Client: The target is glycine cleavage system protein H from Bombilactobacillus, and the binder is a nanobody, numbered sequentially along its chain.

Target sequence: MADKTEEQYFWQEKLDNQHIRLGLNSAGQDEVGEVSFVDFPDDLKEVQAGDPIVSVEGAKSVTELESPIAGHVAKVNVDLLDHPEKINNDNHNDNWVIELY

Starting nanobody: QVQLQESGGGLVQAGGSLRLSCAASGSSGGFKSMGWYRQAPGKQREFVAISYQGQEYYAGSVKGRFTISRDNAKNTVYLQMNSLEPEDTAVYYCNVRQERERYWGQGTQVTVSA

The two are predicted to dock like this:
């Protein structure tokens, strides 16, 4: 069941610099619901598929979402720290979570 | 109970430098996030720089000119501002984040004259 997170919950987008951005697709957004708090795991430098890459908090629960792919972490979307609700909008420039290479 | 004490603002000519400091107290642990925001007259507060989990992030408008750093032993975050431009004129606010809480400083004025 954990092996299905990559296709079920995340869009992936290759950038001009060949980095891959990940964000929640509509199924992932439905899974987490309304989000009031976003945080990222400590020491995100390199991830494997299945590793946690973002924590989201809704009304009463915290959900840890796992990477669908392996990669080196270039950066995370720190704008979500100020504006966690953006994780649920439709704009990939706003709702992305992590950038890998 | 977190208290923030900002310093380092002032008046400087274009091309000059300033270093802002913000000391945080009232917590025994470190802060996951320490950073700087600014608000120019008539504009909304905007992100400048953040030190988050050992990495530094910058707004595009300041990248290459500003450097954020922190001293975790003193719970102090710094903003070195080089090559200042009149457009950098704003009140600069320190912000720290601990768990689910955000704390703001009172702001320090930075004025860059042509």
């Amino acid at each position: 069941m954990a092996d299905k997170t990559e296709e079920q919950y995340f869009w992936q987008e290759k950038l001009d610099n060949q980095h891959i951005r990940l964000g929640l697709n509509s199924a992932g957004q439905d899974e987490v619901g309304e989000v009031s708090f976003v945080d990222f795991p400590d020491d995100l430098k390199e991830v494997q598929a299945g590793d946690p890459i973002v924590s989201v908090e809704g009304a009463k629960s915290v959900t840890e979402l796992e990477s669908p792919i392996a990669g080196h972490v270039a950066k995370v979307n720190v704008d979500l720290l100020d504006h966690p609700e953006k994780i649920n909008n439709d704009n990939h420039n706003d709702n992305w979570v992590i950038e890998l290479y | 109970q977190v208290q923030l004490q900002e310093s380092g603002g002032g008046l400087v000519q274009a091309g000059g430098s300033l270093r802002l400091s913000c000391a945080a107290s009232g917590s025994s642990g470190g802060f996951k996030s320490m950073g700087w925001y600014r608000q120019a007259p008539g504009k909304q507060r905007e992100f400048v720089a953040i030190s988050y989990q050992g990495q530094e992030y910058y707004a595009g408008s300041v990248k290459g000119r500003f450097t954020i750093s922190r001293d975790n032993a003193k719970n102090t975050v710094y903003l070195q501002m080089n090559s200042l431009e009149p457009e950098d004129t704003a009140v600069y606010y320190c912000n720290v984040r601990q768990e689910r809480e955000r704390y703001w400083g009172q702001g320090t004025q930075v004025t860059v004259s042509a």

Where does the nanobody sit?

Consultant: Every structure and outcome here is computed, and none is measured. The modelled site includes the target's strand residues Phe37, Asp39, Glu57, Lys75 and Val76, a loop from Phe40 to Asp43, and helical Val78, Asp79, Leu81 and Asp82. It mixes acidic groups with hydrophobic side chains. All three CDRs of the nanobody reach it, and the binder's framework Tyr37 hydrogen-bonds to target Asp82.

Client: As a first step, would R100K/R102Y be a gain or a loss for binding?

Consultant: A large predicted loss. In the binder's CDR3, Arg100 lies against target Phe37 and forms a salt bridge with Glu57, while Arg102 pairs with target Asp82. Lysine keeps the charge with a smaller head group, and tyrosine drops it. The variant has no reliable placement, so neither substitution can be singled out.

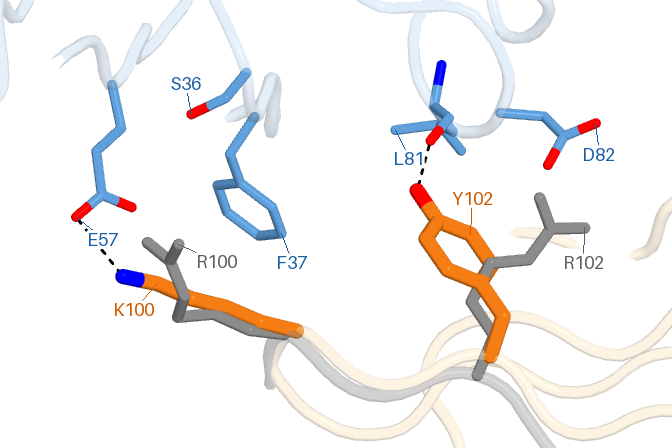
R100K/R102Y near target Phe37, Glu57 and Asp82, with old side chains gray, new ones orange and target residues blue. Throughout, dashed lines are the polar contacts of just the one model drawn; the discussion ignores those that don't recur across predictions.

Client: Can K32Y/Q53F be regarded as beneficial for engaging the target?

Consultant: No, it is predicted to be highly detrimental. The binder's Lys32, in CDR1, forms salt bridges with target Asp39 and Asp42. Its Gln53, in CDR2, hydrogen-bonds to Asp42, and both reach the target's Phe40 backbone. Uncharged rings probably suit this acidic pocket poorly, though the variant's position is too uncertain to tell.

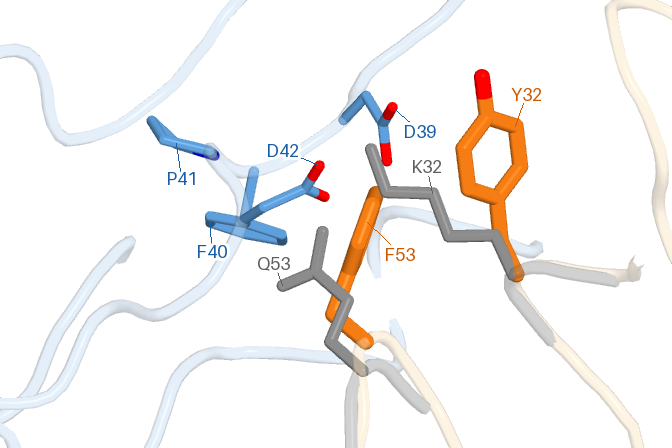
K32Y/Q53F laid onto the parent's pose, beside target Asp39, Phe40 and Asp42.

Client: Does Q53L/R100G give the target a stronger partner than the parent sequence?

Consultant: No, a roughly equivalent one in the predictions. The binder's Leu53 rests against target Asp42 without glutamine's hydrogen bonds, and its Gly100 only grazes target Phe37, with no bridge to Glu57. Those polar contacts therefore look dispensable. The starting design remains the parent.

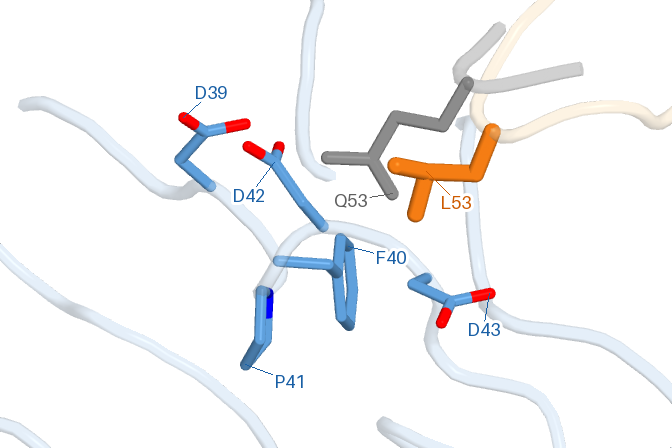
Q53L beside the target's stretch from Asp39 to Asp43.

Client: Hypothetically, would Y57L/R97K make this binder worse or better?

Consultant: Worse, by prediction. The binder's Tyr57, in CDR2, lies against target Lys75 and Val78. Its Arg97, in CDR3, touches target Phe37 and Leu81 and hydrogen-bonds to the Leu81 backbone. Leucine lacks the ring and lysine the flat guanidinium group, but without a dependable model of the complex, either could be responsible.

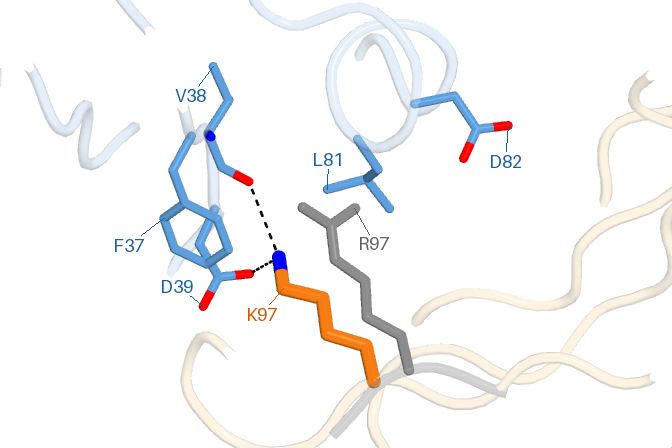
R97K near target Phe37, Leu81 and Asp82.

Client: What's the likely effect of K32R/R100M?

Consultant: Likely a large loss in binding, with no trustworthy pose. Methionine cannot keep binder Arg100's bridge to target Glu57, but neither could the glycine tolerated earlier. That casts suspicion on binder position 32, where arginine keeps the charge yet may fit less well between target Asp39 and Asp42. The pair does not prove it.

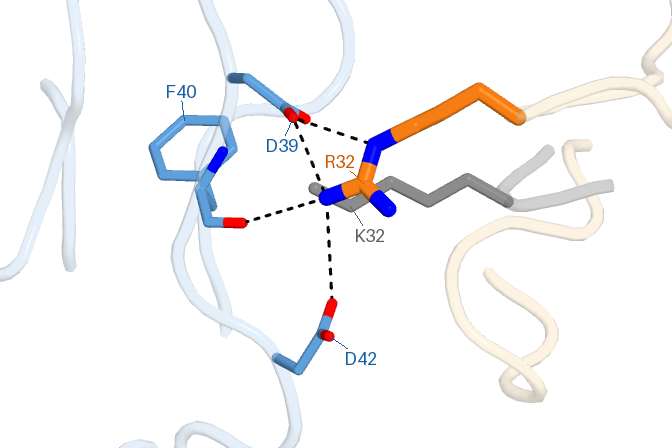
K32R beside target Asp39, Phe40 and Asp42.

Client: Might the Y52L/R102Y variant be expected to bind more poorly?

Consultant: Yes, poorer binding is expected. The binder's Tyr52, in CDR2, sets its ring against target Phe40, Val76 and Leu81 and hydrogen-bonds to Asp39 and the Phe40 backbone. Leucine offers only the hydrophobic part. Binder Arg102's charge, which pairs with target Asp82, also goes, and the variant's docking is unresolved.

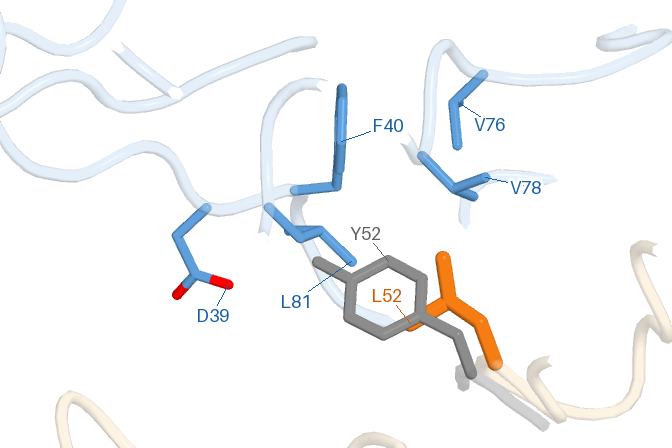
Y52L among target Asp39, Phe40, Val76 and Leu81.

Client: Would R97N/R102T be a gain or a loss?

Consultant: A large loss is predicted. Short, neutral residues replace the CDR3 arginines that reach target Phe37, Leu81 and Asp82. No convincing complex emerges, so I can only infer that the loop loses reach and charge suited to that surface.

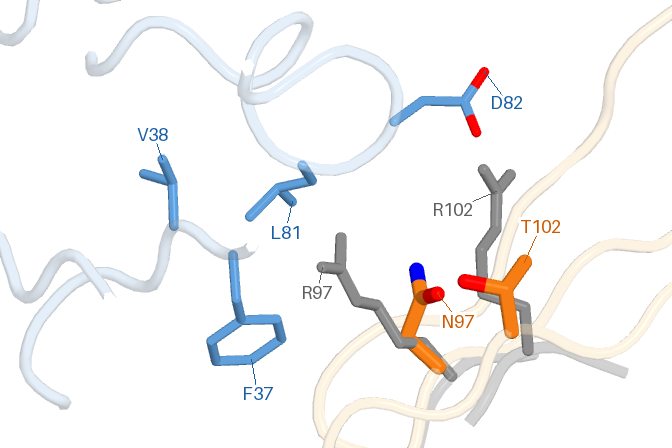
R97N/R102T near target Phe37, Leu81 and Asp82.

Client: Can Y52H/R100I be considered beneficial?

Consultant: No, it is computed to be strongly detrimental, and its placement is uncertain. Histidine at binder position 52 is shorter than tyrosine and may fail to both cover target Phe40 and reach Asp39. Isoleucine removes the binder's bridge to target Glu57, which seemed expendable, although its branched shape could bring problems of its own.

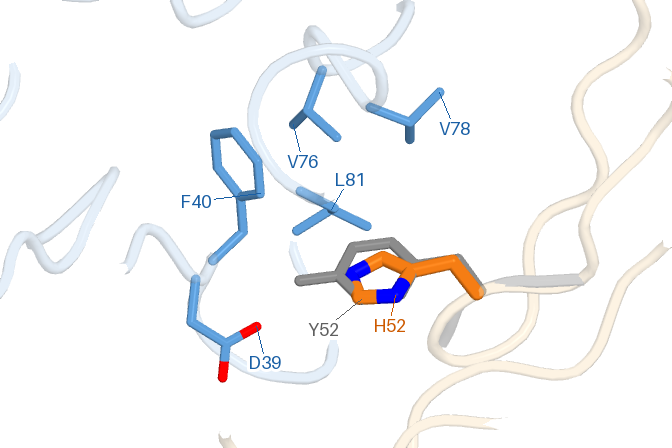
Y52H laid onto the parent's pose, near target Asp39, Phe40, Val76 and Leu81.

Client: Does I50Y/R102E make a stronger partner?

Consultant: No, a much weaker one is predicted. The binder's Ile50, in CDR2, touches target Val78, where tyrosine might be too bulky. Glutamate at binder position 102 puts a negative charge where arginine paired with target Asp82. Crowding and repulsion are both plausible, but there is no firm pose to distinguish them.

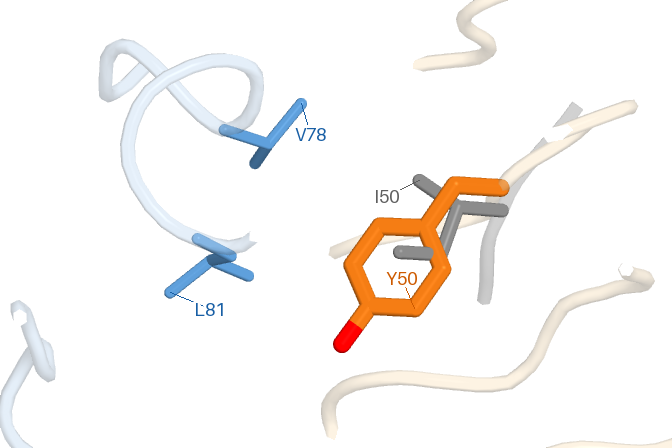
I50Y near target Val78 and Leu81.

Client: Would S33A/E99G, hypothetically, make binding worse or better?

Consultant: Better, according to the predictions, so this becomes the parent sequence. Binder position 33, in CDR1, makes no consistent contact as serine or alanine, and position 99, in CDR3, just brushes target Phe37 either way. The contacts do not explain the gain. Removing a negative charge near an acidic surface might help, as might a more flexible loop.

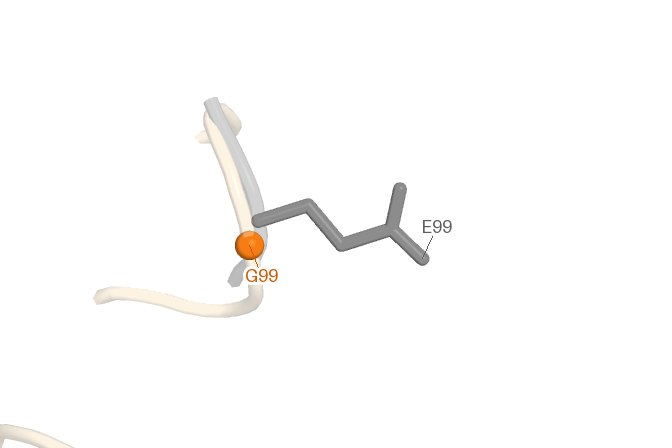
E99G, with no target residue close enough to be drawn.

Client: What is K32N/G99F likely to do?

Consultant: Likely weaken binding, so the parent stays. The binder's Asn32 hardly reaches target Asp39, giving up lysine's salt bridges and its bond to the Phe40 backbone. Binder Phe99 only skims target Phe37, as glycine did. Meanwhile, binder Tyr52 leaves target Val76, and binder Gln53 shifts from the target's Pro41 backbone to Asp42. The lost lysine contacts are the most plausible cause.

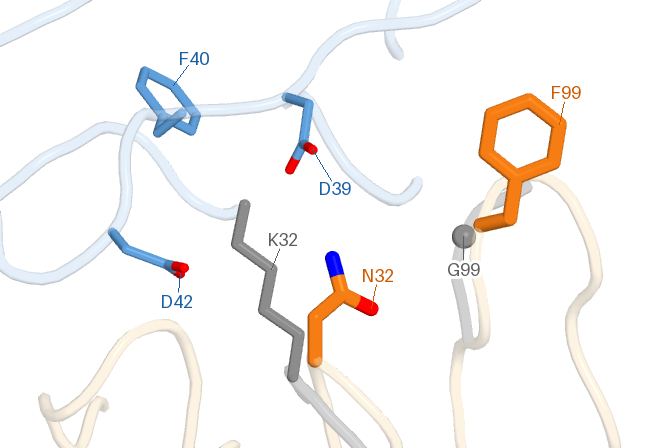
K32N/G99F, with target Asp39, Phe40 and Asp42.

Client: Might Y57L/R102Q be expected to bind more poorly?

Consultant: No, it should bind better, and it becomes the parent sequence. In the previous parent, binder Tyr57 touches target Lys75 and Val78 and hydrogen-bonds to the Val76 backbone. Leu57 instead lies against target Val78 and Asp79, while binder Gln55 takes over the Lys75 and Val76 contacts. Binder Gln53 trades the target's Phe40 backbone for that of Asp43, and binder Ile50 and Arg97 lose their packing against target Val78 and Leu81, respectively.

Binder Gln102 has no lasting contact, so its old bridge to target Asp82 appears unnecessary. The CDR2 rearrangement may explain the gain, though neither substitution is isolated. Since Y57L is acceptable here, R97K becomes the likelier cause of their earlier joint loss.

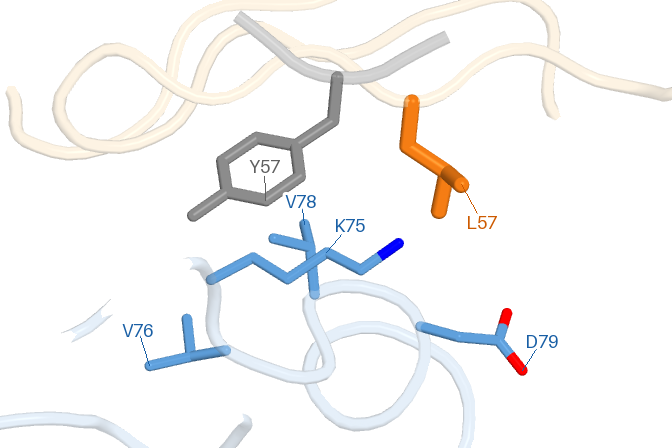
Y57L beside target Lys75, Val76, Val78 and Asp79.

Client: Would G30T/G54E be a gain or a loss?

Consultant: Neither, in the predictions. Binder position 30, in CDR1, has no stable contact before or after. In CDR2, where glycine had none either, the binder's Glu54 forms a salt bridge with target Lys45 but comes close to the like charge of Asp43. The attraction and repulsion may cancel.

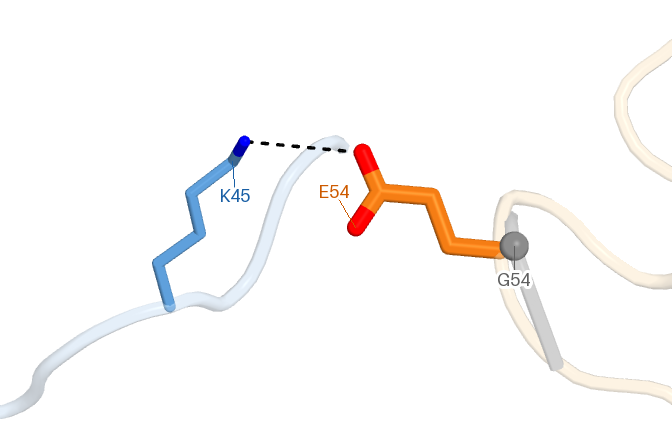
G54E near target Lys45.

Client: Can S28T/E101A be regarded as beneficial?

Consultant: No, it is predicted to be inconsequential. Neither binder position 28 in CDR1 nor 101 in CDR3 holds a contact, before or after. Evidently, removing a negative charge from the binder does not automatically help.

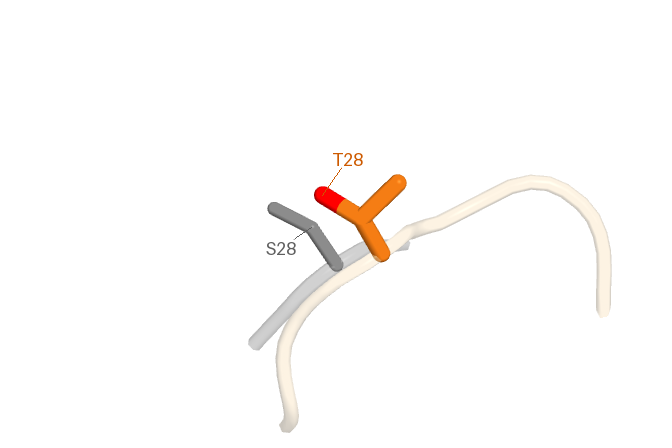
S28T, with no target residue near enough to show.

Client: Does S28T/G54E give a stronger partner than the parent sequence?

Consultant: No, the computed result is equivalent. The binder's Thr28 again makes no regular contact, and this time neither does its Glu54. The earlier bridge to target Lys45 therefore looks unreliable.

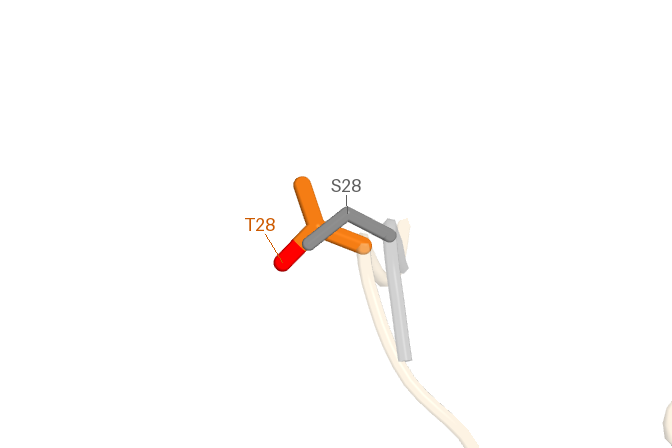
S28T, with no target residue within drawing range.

Client: Hypothetically, is G54D/E101A worse or better for binding?

Consultant: Neither is predicted, so the parent is unchanged. The binder's Asp54 forms a salt bridge with target Lys45, while its Ala101 makes no sustained contact. A bridge at the rim may add little because water competes for both charges.

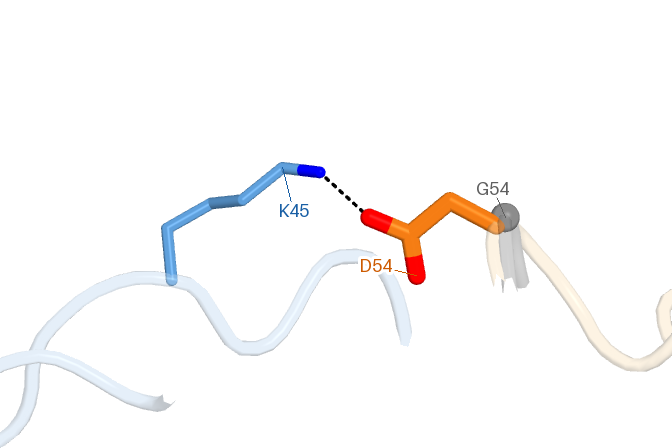
G54D near target Lys45.

Client: What's the likely effect of Y52N/G99A?

Consultant: Likely a large loss in binding, with no credible placement. The binder's Tyr52 now covers target Phe40, Val76, Val78 and Leu81 while keeping its hydrogen bonds, and asparagine is probably too small to do both. Binder Gly99 only brushes target Phe37 and Asp39, although alanine could still alter the loop.

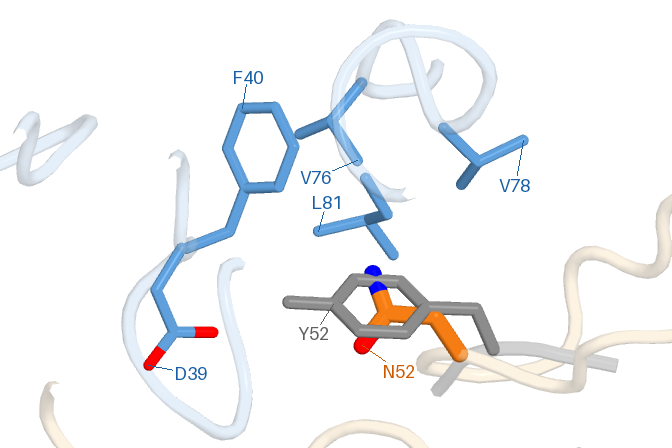
Y52N among target Asp39, Phe40, Val76, Val78 and Leu81.

Client: Which design comes out best overall?

Consultant: The one carrying S33A/Y57L/E99G/R102Q. It is predicted to bind far better than the starting nanobody, with moderate confidence in the interface.

Final sequence: QVQLQESGGGLVQAGGSLRLSCAASGSSGGFKAMGWYRQAPGKQREFVAISYQGQELYAGSVKGRFTISRDNAKNTVYLQMNSLEPEDTAVYYCNVRQGREQYWGQGTQVTVSA

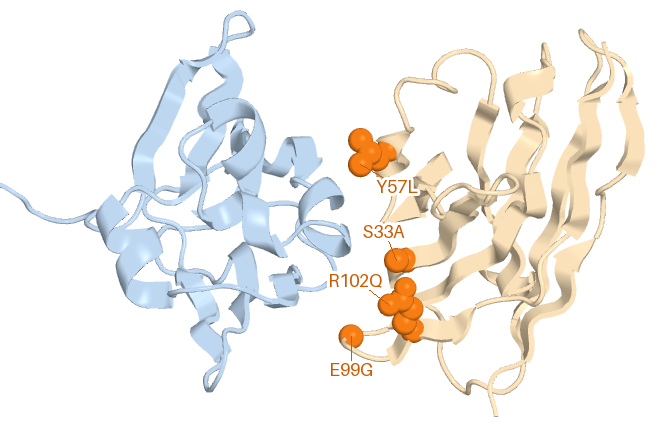
The final complex, with the target pale blue, the binder pale orange and the side chains that differ from the start as orange spheres.

Client: So what does this target want from a binder?

Consultant: The predictions favor lysine at binder position 32, pairing with target Asp39 and Asp42, and tyrosine at 52, combining hydrogen bonds with a ring against the hydrophobic patch around target Phe40. They also favor arginine at binder position 97, which in the final model bonds to the target's Leu81 backbone and bridges to Asp82, alongside binder Tyr37. Every variant replacing Lys32, Tyr52 or Arg97 fares worse, though each carries a second substitution.

Around this core, the models favor binder Leu57 against target Val78 and Gln55 at the target's Val76 backbone, with small residues at binder positions 33 and 99 and neutral glutamine at 102. The binder's Gln53 and Arg100 make contacts but tolerate some replacements, and the changes tried at 28, 30, 54 and 101 make little difference.

The predictions argue against even conservative swaps in the core, and tentatively against bulk at binder position 50 or a negative charge facing target Asp82.